# Design review: a minibinder for ribulose-phosphate 3-epimerase

The target is ribulose-phosphate 3-epimerase, a pentose phosphate pathway enzyme, from a bacterium of the Terrabacteria group. Its site spans helices and loops, with hydrophobic side chains set among polar and charged ones.

Target sequence: MQIAPSILSVLNKDLTSILNKVESSGIKYIHLDVMDNIFVPNKTFDDCLIKDLRKKSNLIFDTHLMIEKPELFVENYIDAGSDIITFHLEATTSPNFVIETIHRANKKVGISIKPKTPVEELIPYLNDVDLVLIMSVEPGFGGQAFMADMLEKVKWLKKYQKENNKNFLIEIDGGINQTNYNLCKKVGCDIVVIGTYFFKDDNYEKTIKELEQYENNNCC

Starting binder, 64 residues: MSPEEQKKMLEELEKAEKTLPEEEYYELLRKFLKEAKEKGGDLEGFSEQIKGYNKKMEEEKAKR

The predicted pose of the binder on its target:
Amino acid sequence: MQIAPSILSVLNKDLTSILNKVESSGIKYIHLDVMDNIFVPNKTFDDCLIKDLRKKSNLIFDTHLMIEKPELFVENYIDAGSDIITFHLEATTSPNFVIETIHRANKKVGISIKPKTPVEELIPYLNDVDLVLIMSVEPGFGGQAFMADMLEKVKWLKKYQKENNKNFLIEIDGGINQTNYNLCKKVGCDIVVIGTYFFKDDNYEKTIKELEQYENNNCC
Amino acid sequence: MSPEEQKKMLEELEKAEKTLPEEEYYELLRKFLKEAKEKGGDLEGFSEQIKGYNKKMEEEKAKR
């Protein structure tokens, strides 16, 4: 299981230094939360910041689009240099256009659902996507508590993969810390998004060790 | 981008949908959407073409 740190809680800091330090700690992914203040009740950044960060980093850019009508904007995030571009099913009436646009650019496409959206709504798209992002909090806010019920969606997706011979990545985002990291690993998550907990101090290697070592106490 | 320029793009897309192969139409739609963004056009003005293409893709998937 890989960690994708989210920069949402550190947007006001030196992002170049942060990304370099994330890479030096052995992390391969950076999670980029794009919010438009329409799909979610907050605004963060757009493709302009991502394009600037791309010039300064070799990390895998895991871009999470919390924007309305992503079909109108997805080319901008491709051109900015995102590697994985995830859109919300609830945000569009044209999901096949979004998937096709990302796929033709030789980028990885992800699809996400909010906590209230049943995982079965993804079925028409599971043969076409490279990644499924499960939200374990409501998107648009930091500092929310992990919704353990969302792990049932991960279990459902693992069963779907086995029965249909699919290998898309399963990512989970929201309220991840030492108490639930190992649960996400056990149910079959490939990537965990960690925001505030990862950036609680500036010793990222120590934080990674804390997450990994806690699993021995919760294996029963 | 002027309304007249965007109207010409949309008219060209309507003709292309009827006369071009599906792949060439799709590439033209993407090109014009990108150009409209760069020139400050109304991206909402392309929604009907995008929805139409997406619906066509859904129908093709249902036949498989």

The binder meets the site through helices 2 and 3. Its Tyr26, Leu29 and Ile50 gather around target Phe97, Leu43 rests on target Leu72 and Phe73, and Glu23 and Glu27 pair with target Arg104. All structures and outcomes here are computed predictions rather than laboratory measurements.

## Trial 1: L29V/I50A

From what the model says, L29V/I50A likely diminishes binding greatly relative to the start. Both smaller side chains still touch target Phe97, but binder Tyr26 loses its packing against target Glu100 and Arg104 and a hydrogen bond to Thr101. Trimming the pair may change how helix 2 sits.

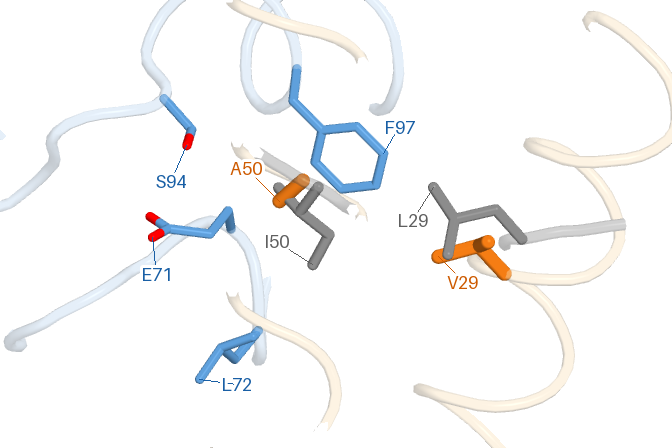
L29V/I50A near target Glu71, Leu72 and Phe97, with old side chains gray, new ones orange and target residues blue. Here and below, any dashes link polar atoms that lie close in one sampled model; the text follows the consensus of the predictions, so the two can differ.

## Trial 2: L29Q/L43E

After L29Q/L43E, the binder is predicted to hold the target far more loosely than the starting design does. The leucines cover target Phe97, Leu72 and Phe73, and polar replacements plausibly suit those nonpolar surfaces poorly. The variant cannot be placed reliably, so its contacts are unknown.

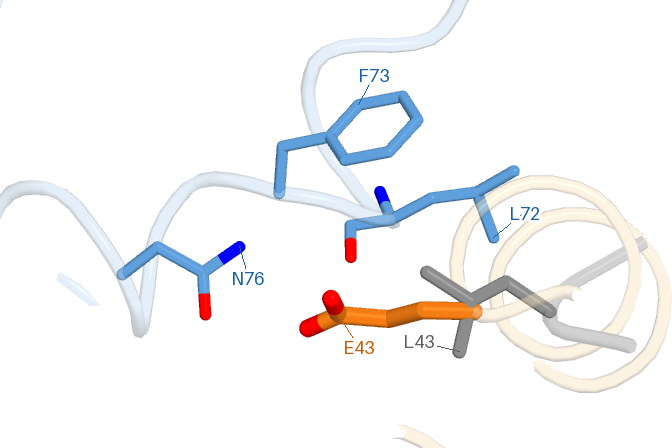
L43E laid onto the earlier pose, beside target Leu72, Phe73 and Asn76.

## Trial 3: E22L/E58D

There is reason to expect that E22L/E58D makes binding stronger. Binder Glu58 only grazes target Asn96 and Tyr125, whereas the shorter Asp58 hydrogen-bonds to Asn96. Binder Leu33 also gains target Phe97 and Lys37 pairs with target Asp79, though Met57 leaves target Glu100.

Position 22 makes no lasting contact before or after, so the aspartate is the more obvious explanation, but it is not tested alone. Both replacements carry forward into the running best.

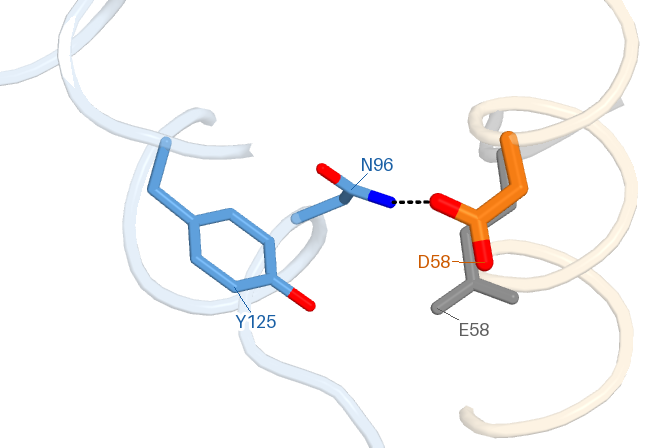
E58D beside target Asn96 and Tyr125.

## Trial 4: E27P/E44D

The model suggests that E27P/E44D weakens binding sharply. Binder Pro27 gives up the salt bridge to target Arg104 and, lacking a backbone amide hydrogen, may disturb helix 2. Binder Asp44 keeps the salt bridge to target Lys69 but no longer reaches Leu72.

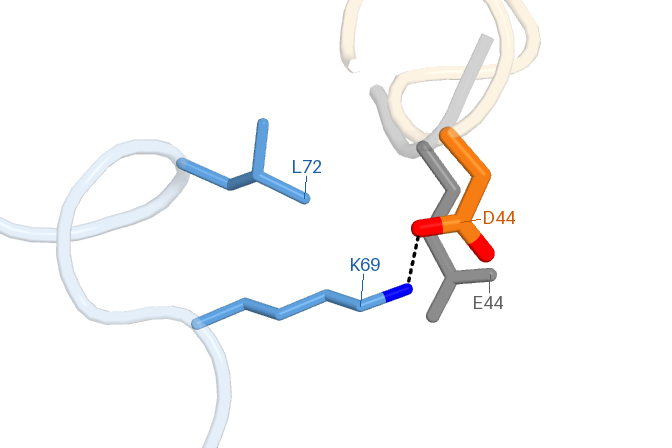
E44D with target Lys69 and Leu72.

## Trial 5: E27P/Y53G

With E27P/Y53G, the binder's predicted grip is much looser than that of the running best. Proline again forfeits the bridge to target Arg104, and glycine removes the ring lying against target Phe97. Binder Glu23 and Tyr26 also lose contacts with Arg104. Both new residues tend to destabilize helices, which may compound the loss.

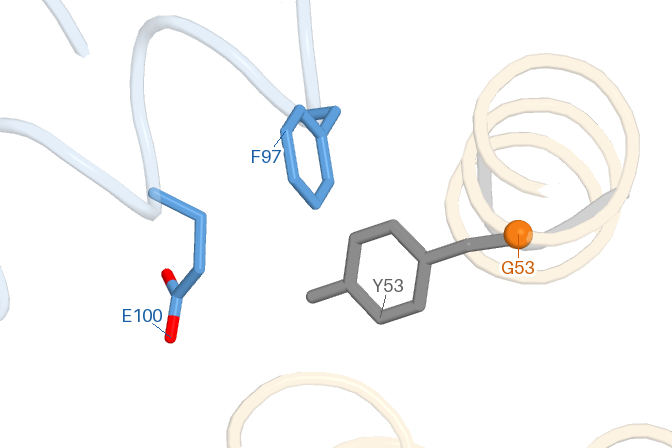
Y53G next to target Phe97 and Glu100.

## Trial 6: Y26F/L29I

Y26F/L29I can be expected to strengthen binding. Binder Phe26 gives up tyrosine's hydrogen bonds to target Thr101 and packs against it instead, still touching Phe97, Glu100 and Arg104. Binder Ile29 stays on target Phe97, while Lys37 loses its bridge to target Asp79.

A better nonpolar fit may outweigh the lost polar contacts, although the share of each replacement is unknown. Both are kept.

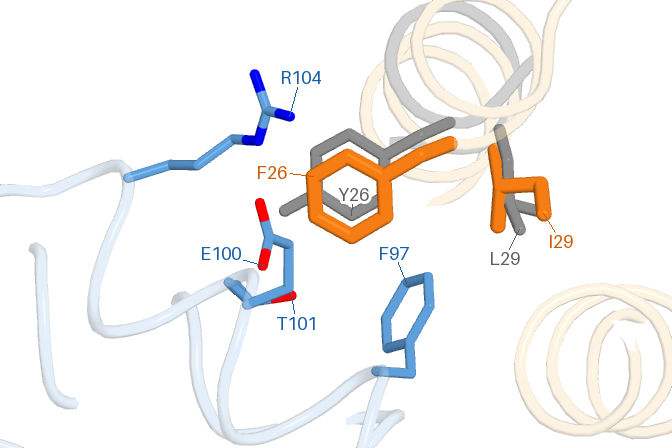
Y26F/L29I among target Phe97, Glu100, Thr101 and Arg104.

## Trial 7: E23S/I50A

According to the model, E23S/I50A likely has no appreciable effect on binding. Binder Ser23 trades a salt bridge with target Arg104 for a hydrogen bond, and Ala50 still touches target Glu71 and Phe97. New contacts from binder Ser47 to target Glu71 and Leu72 may offset the lost bulk.

The running best is unchanged. Alanine's tolerance here suggests that trial 1 suffers from L29V or from the combination.

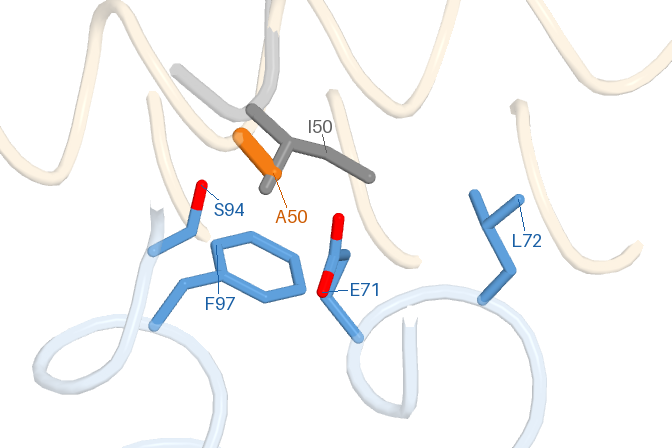
I50A with target Glu71, Leu72, Ser94 and Phe97.

## Trial 8: F26Y/S47V/I50L

After F26Y/S47V/I50L, the modelled binder holds on far more loosely than the running best. The replacements restore a hydroxyl near target Thr101, add a branched side chain near Lys69 and Leu72, and reshape the residue against Glu71 and Phe97. No dependable arrangement emerges to show which matters.

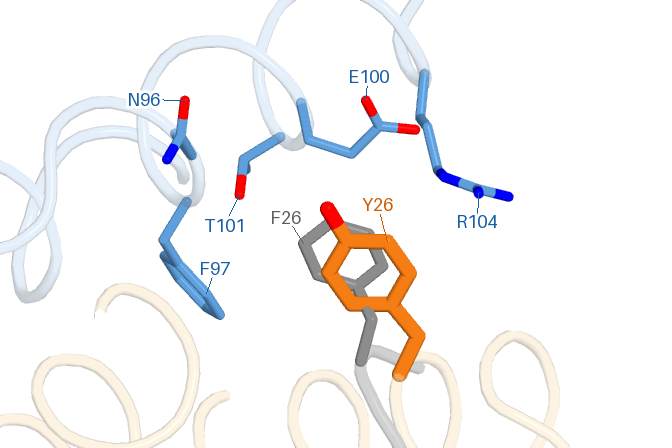
F26Y superimposed on the earlier pose, near target Phe97, Thr101 and Arg104.

## Trial 9: F26I/S47F/N54M

There is reason to expect much weaker binding from F26I/S47F/N54M. The binder loses its ring at 26, gains bulk at 47, and exchanges Asn54 for a side chain unable to reproduce its hydrogen bonds to target Thr93 and Asn96. Any of these could contribute, but the variant's placement is too uncertain to tell.

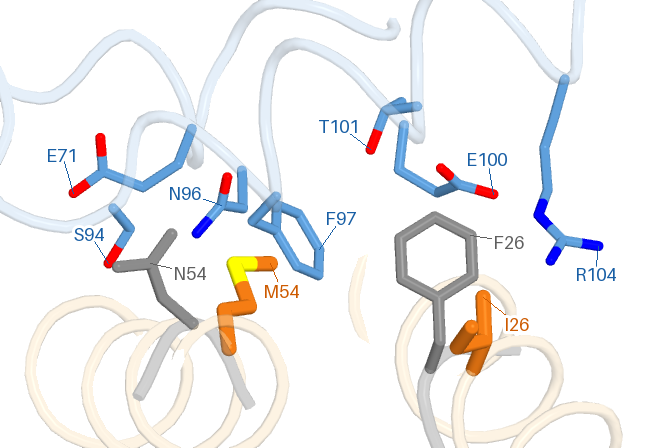
F26I and N54M laid onto the earlier pose, with target Ser94, Asn96, Phe97 and Arg104.

## Trial 10: E23S/R30L/G52I

From what the model says, E23S/R30L/G52I likely enhances binding. Binder Arg30 pairs with target Glu75, whereas Leu30 lies against target Arg104, where binder Glu27 now packs too. Ser23 lets go of Arg104, and position 52 has no stable contact in either design.

Leucine may suit the hydrocarbon stem of Arg104 while removing a nearby positive charge, and replacing glycine may steady helix 3. Neither idea is tested separately. All three replacements carry forward.

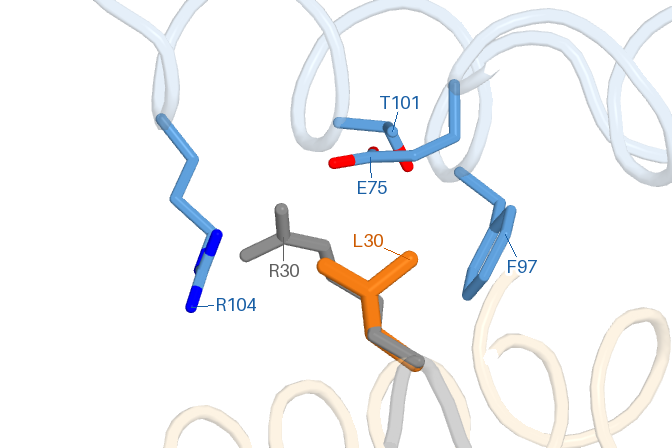
R30L amid target Glu75, Phe97, Thr101 and Arg104.

## Trial 11: E27P/L33N/K51F

After E27P/L33N/K51F, the binder is predicted to hold on more loosely than the running best. Pro27 loses target Arg104, and Asn33 leaves target Phe97 to hydrogen-bond with the backbone of Leu72. Binder Phe51 gains packing on target Thr93, but Asn54 loses hydrogen bonds to target Asn96. The new contacts apparently fail to repay the old.

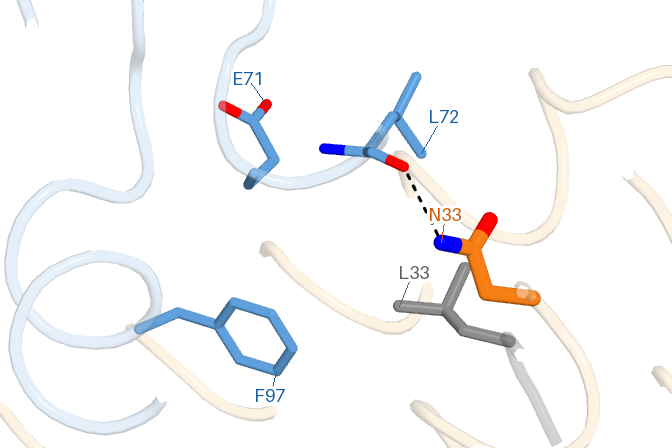
L33N near target Glu71, Leu72 and Phe97.

## Trial 12: F26Y/I50L/E59K

F26Y/I50L/E59K is expected to make binding much weaker. Binder Tyr26 hydrogen-bonds to target Thr101, Leu50 adds a backbone hydrogen bond with target Ser94, and position 59 remains without a steady partner. However, binder Glu27 and Leu30 stop packing against target Arg104, and Leu43 leaves target Phe73. That packing may be worth more than the added bonds.

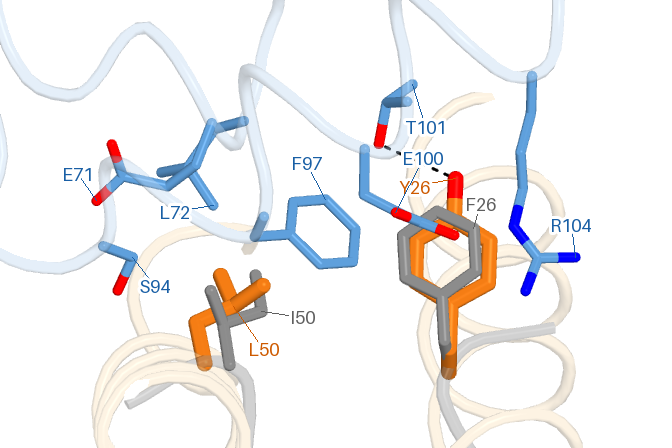
F26Y and I50L with target Glu71, Ser94, Phe97, Thr101 and Arg104.

## Trial 13: L30N/E44R

By the model's account, L30N/E44R likely diminishes binding. Binder Asn30 loses leucine's contact with target Arg104 and only brushes Phe97 and Thr101. Binder Arg44 finds a salt bridge with target Glu68, but puts a positive charge beside target Lys69, the glutamate's former partner. Lost packing and repulsion could both contribute.

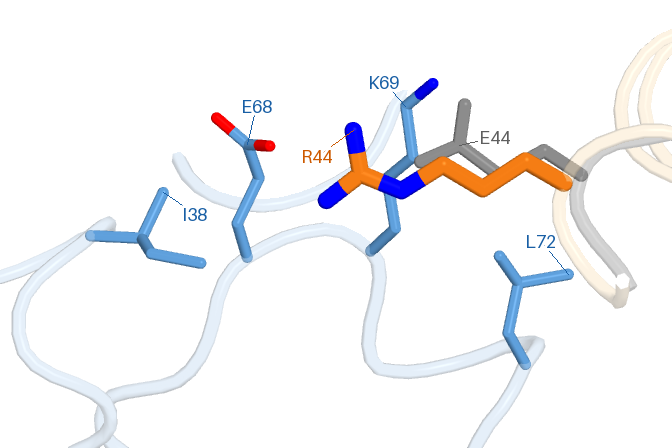
E44R near target Ile38, Glu68, Lys69 and Leu72.

## Trial 14: F26R/K37H/D58Y

With F26R/K37H/D58Y, the computed hold is far looser than that of the running best. The binder docks differently: Arg26 bonds to the backbone of target Leu72, His37 moves from target Asn76 to target Ile38, and Tyr58 meets target Arg104 instead of Asn96. The original arrangement seems not to tolerate this combination, perhaps because a charge replaces the ring against target Phe97.

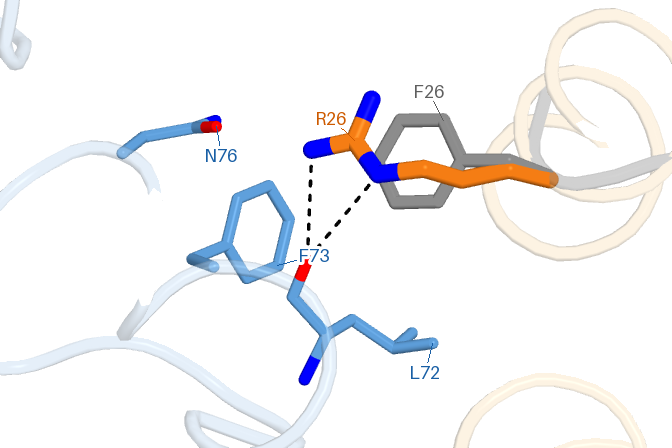
F26R with the old binder laid onto the new pose, beside target Leu72, Phe73 and Asn76.

## Trial 15: M57K/K61F

There is reason to expect that M57K/K61F weakens binding greatly. Both new side chains touch target Asn96, but Phe61 cannot reproduce lysine's salt bridge to target Asp128 or its hydrogen bonds to Asn96 and the Pro124 backbone. Losing this polar network is a plausible cause, though the new charge at binder position 57 may also matter.

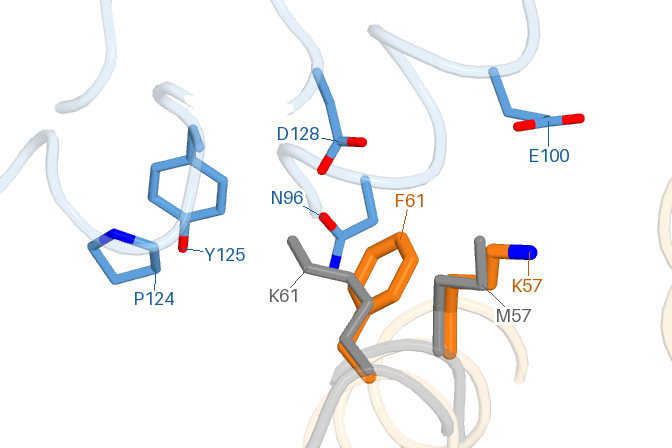
M57K/K61F beside target Asn96, Pro124 and Asp128.

## Trial 16: L43K/E44A

The model indicates that L43K/E44A likely reduces binding severely. Lysine puts a charge where leucine meets target Phe73, and alanine removes the acid paired with target Lys69. No trustworthy pose results. As in trial 2, a charge at binder position 43 may be unwelcome, but neither trial isolates it.

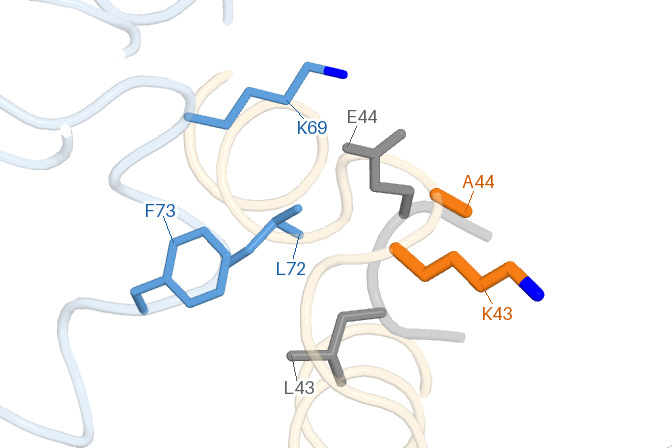
L43K/E44A overlaid on the earlier pose, with target Lys69, Leu72 and Phe73.

## Trial 17: F26Y/E27Y/K51Q

After F26Y/E27Y/K51Q, the binder is predicted to hold on much more loosely than the running best. Tyr26, Tyr27 and Gln51 hydrogen-bond to target Thr101, Arg104 and Thr93, respectively. Yet Arg104 loses its salt bridge to binder position 27 and its packing with Leu30, and the new bonds appear to be poor substitutes.

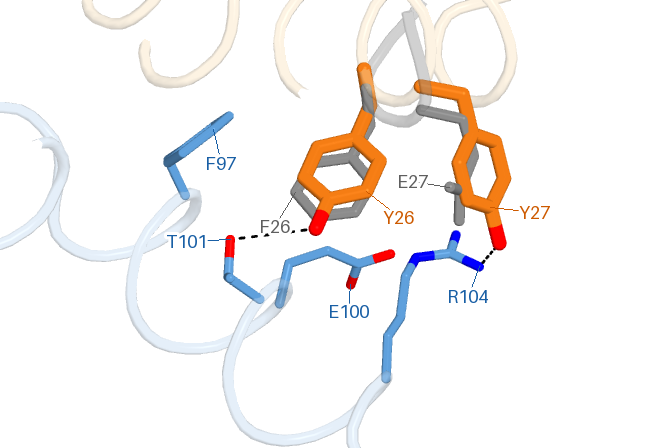
F26Y and E27Y against target Phe97, Glu100, Thr101 and Arg104.

## Final design: E22L/E23S/Y26F/L29I/R30L/G52I/E58D

The overall best is the design from trial 10, which includes the replacements from trials 3 and 6. It has a confidently modelled interface and is predicted to bind far better than the start.

Final sequence: MSPEEQKKMLEELEKAEKTLPLSEYFELILKFLKEAKEKGGDLEGFSEQIKIYNKKMDEEKAKR

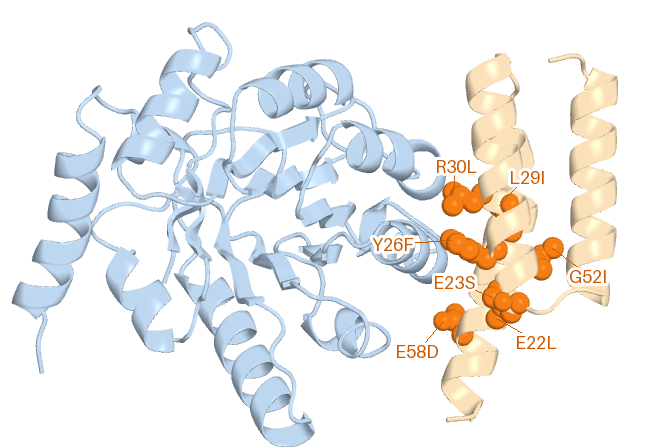
The final complex, with the target pale blue, the binder pale orange and side chains that differ from the start as orange spheres.

## What this target wants from a binder

Because every trial combines replacements, preferences at single positions are inferences. The predictions favor hydrophobic cover for target Phe97, supplied by binder Phe26, Ile29, Leu33, Ile50 and Tyr53, with alanine tolerated at 50 in one setting. They also favor an acid at binder position 27 and leucine at 30 against target Arg104, leucine at 43 against target Phe73, and glutamate at 44 opposite target Lys69.

Around target Asn96, the favored chemistry is polar. Binder Asn54, Asp58 and Lys61 supply hydrogen bonds, and Lys61 also pairs with target Asp128.

The predictions disfavor designs with proline at binder position 27, glycine at 53, a positive charge at 44, or polar replacements for the hydrophobic residues at 29, 30, 33 and 43. Every variant that replaces Phe26, even with tyrosine, is predicted to bind far worse. Overall, they favor preserving the packing around target Phe97 and Arg104 over adding hydrogen bonds at its expense.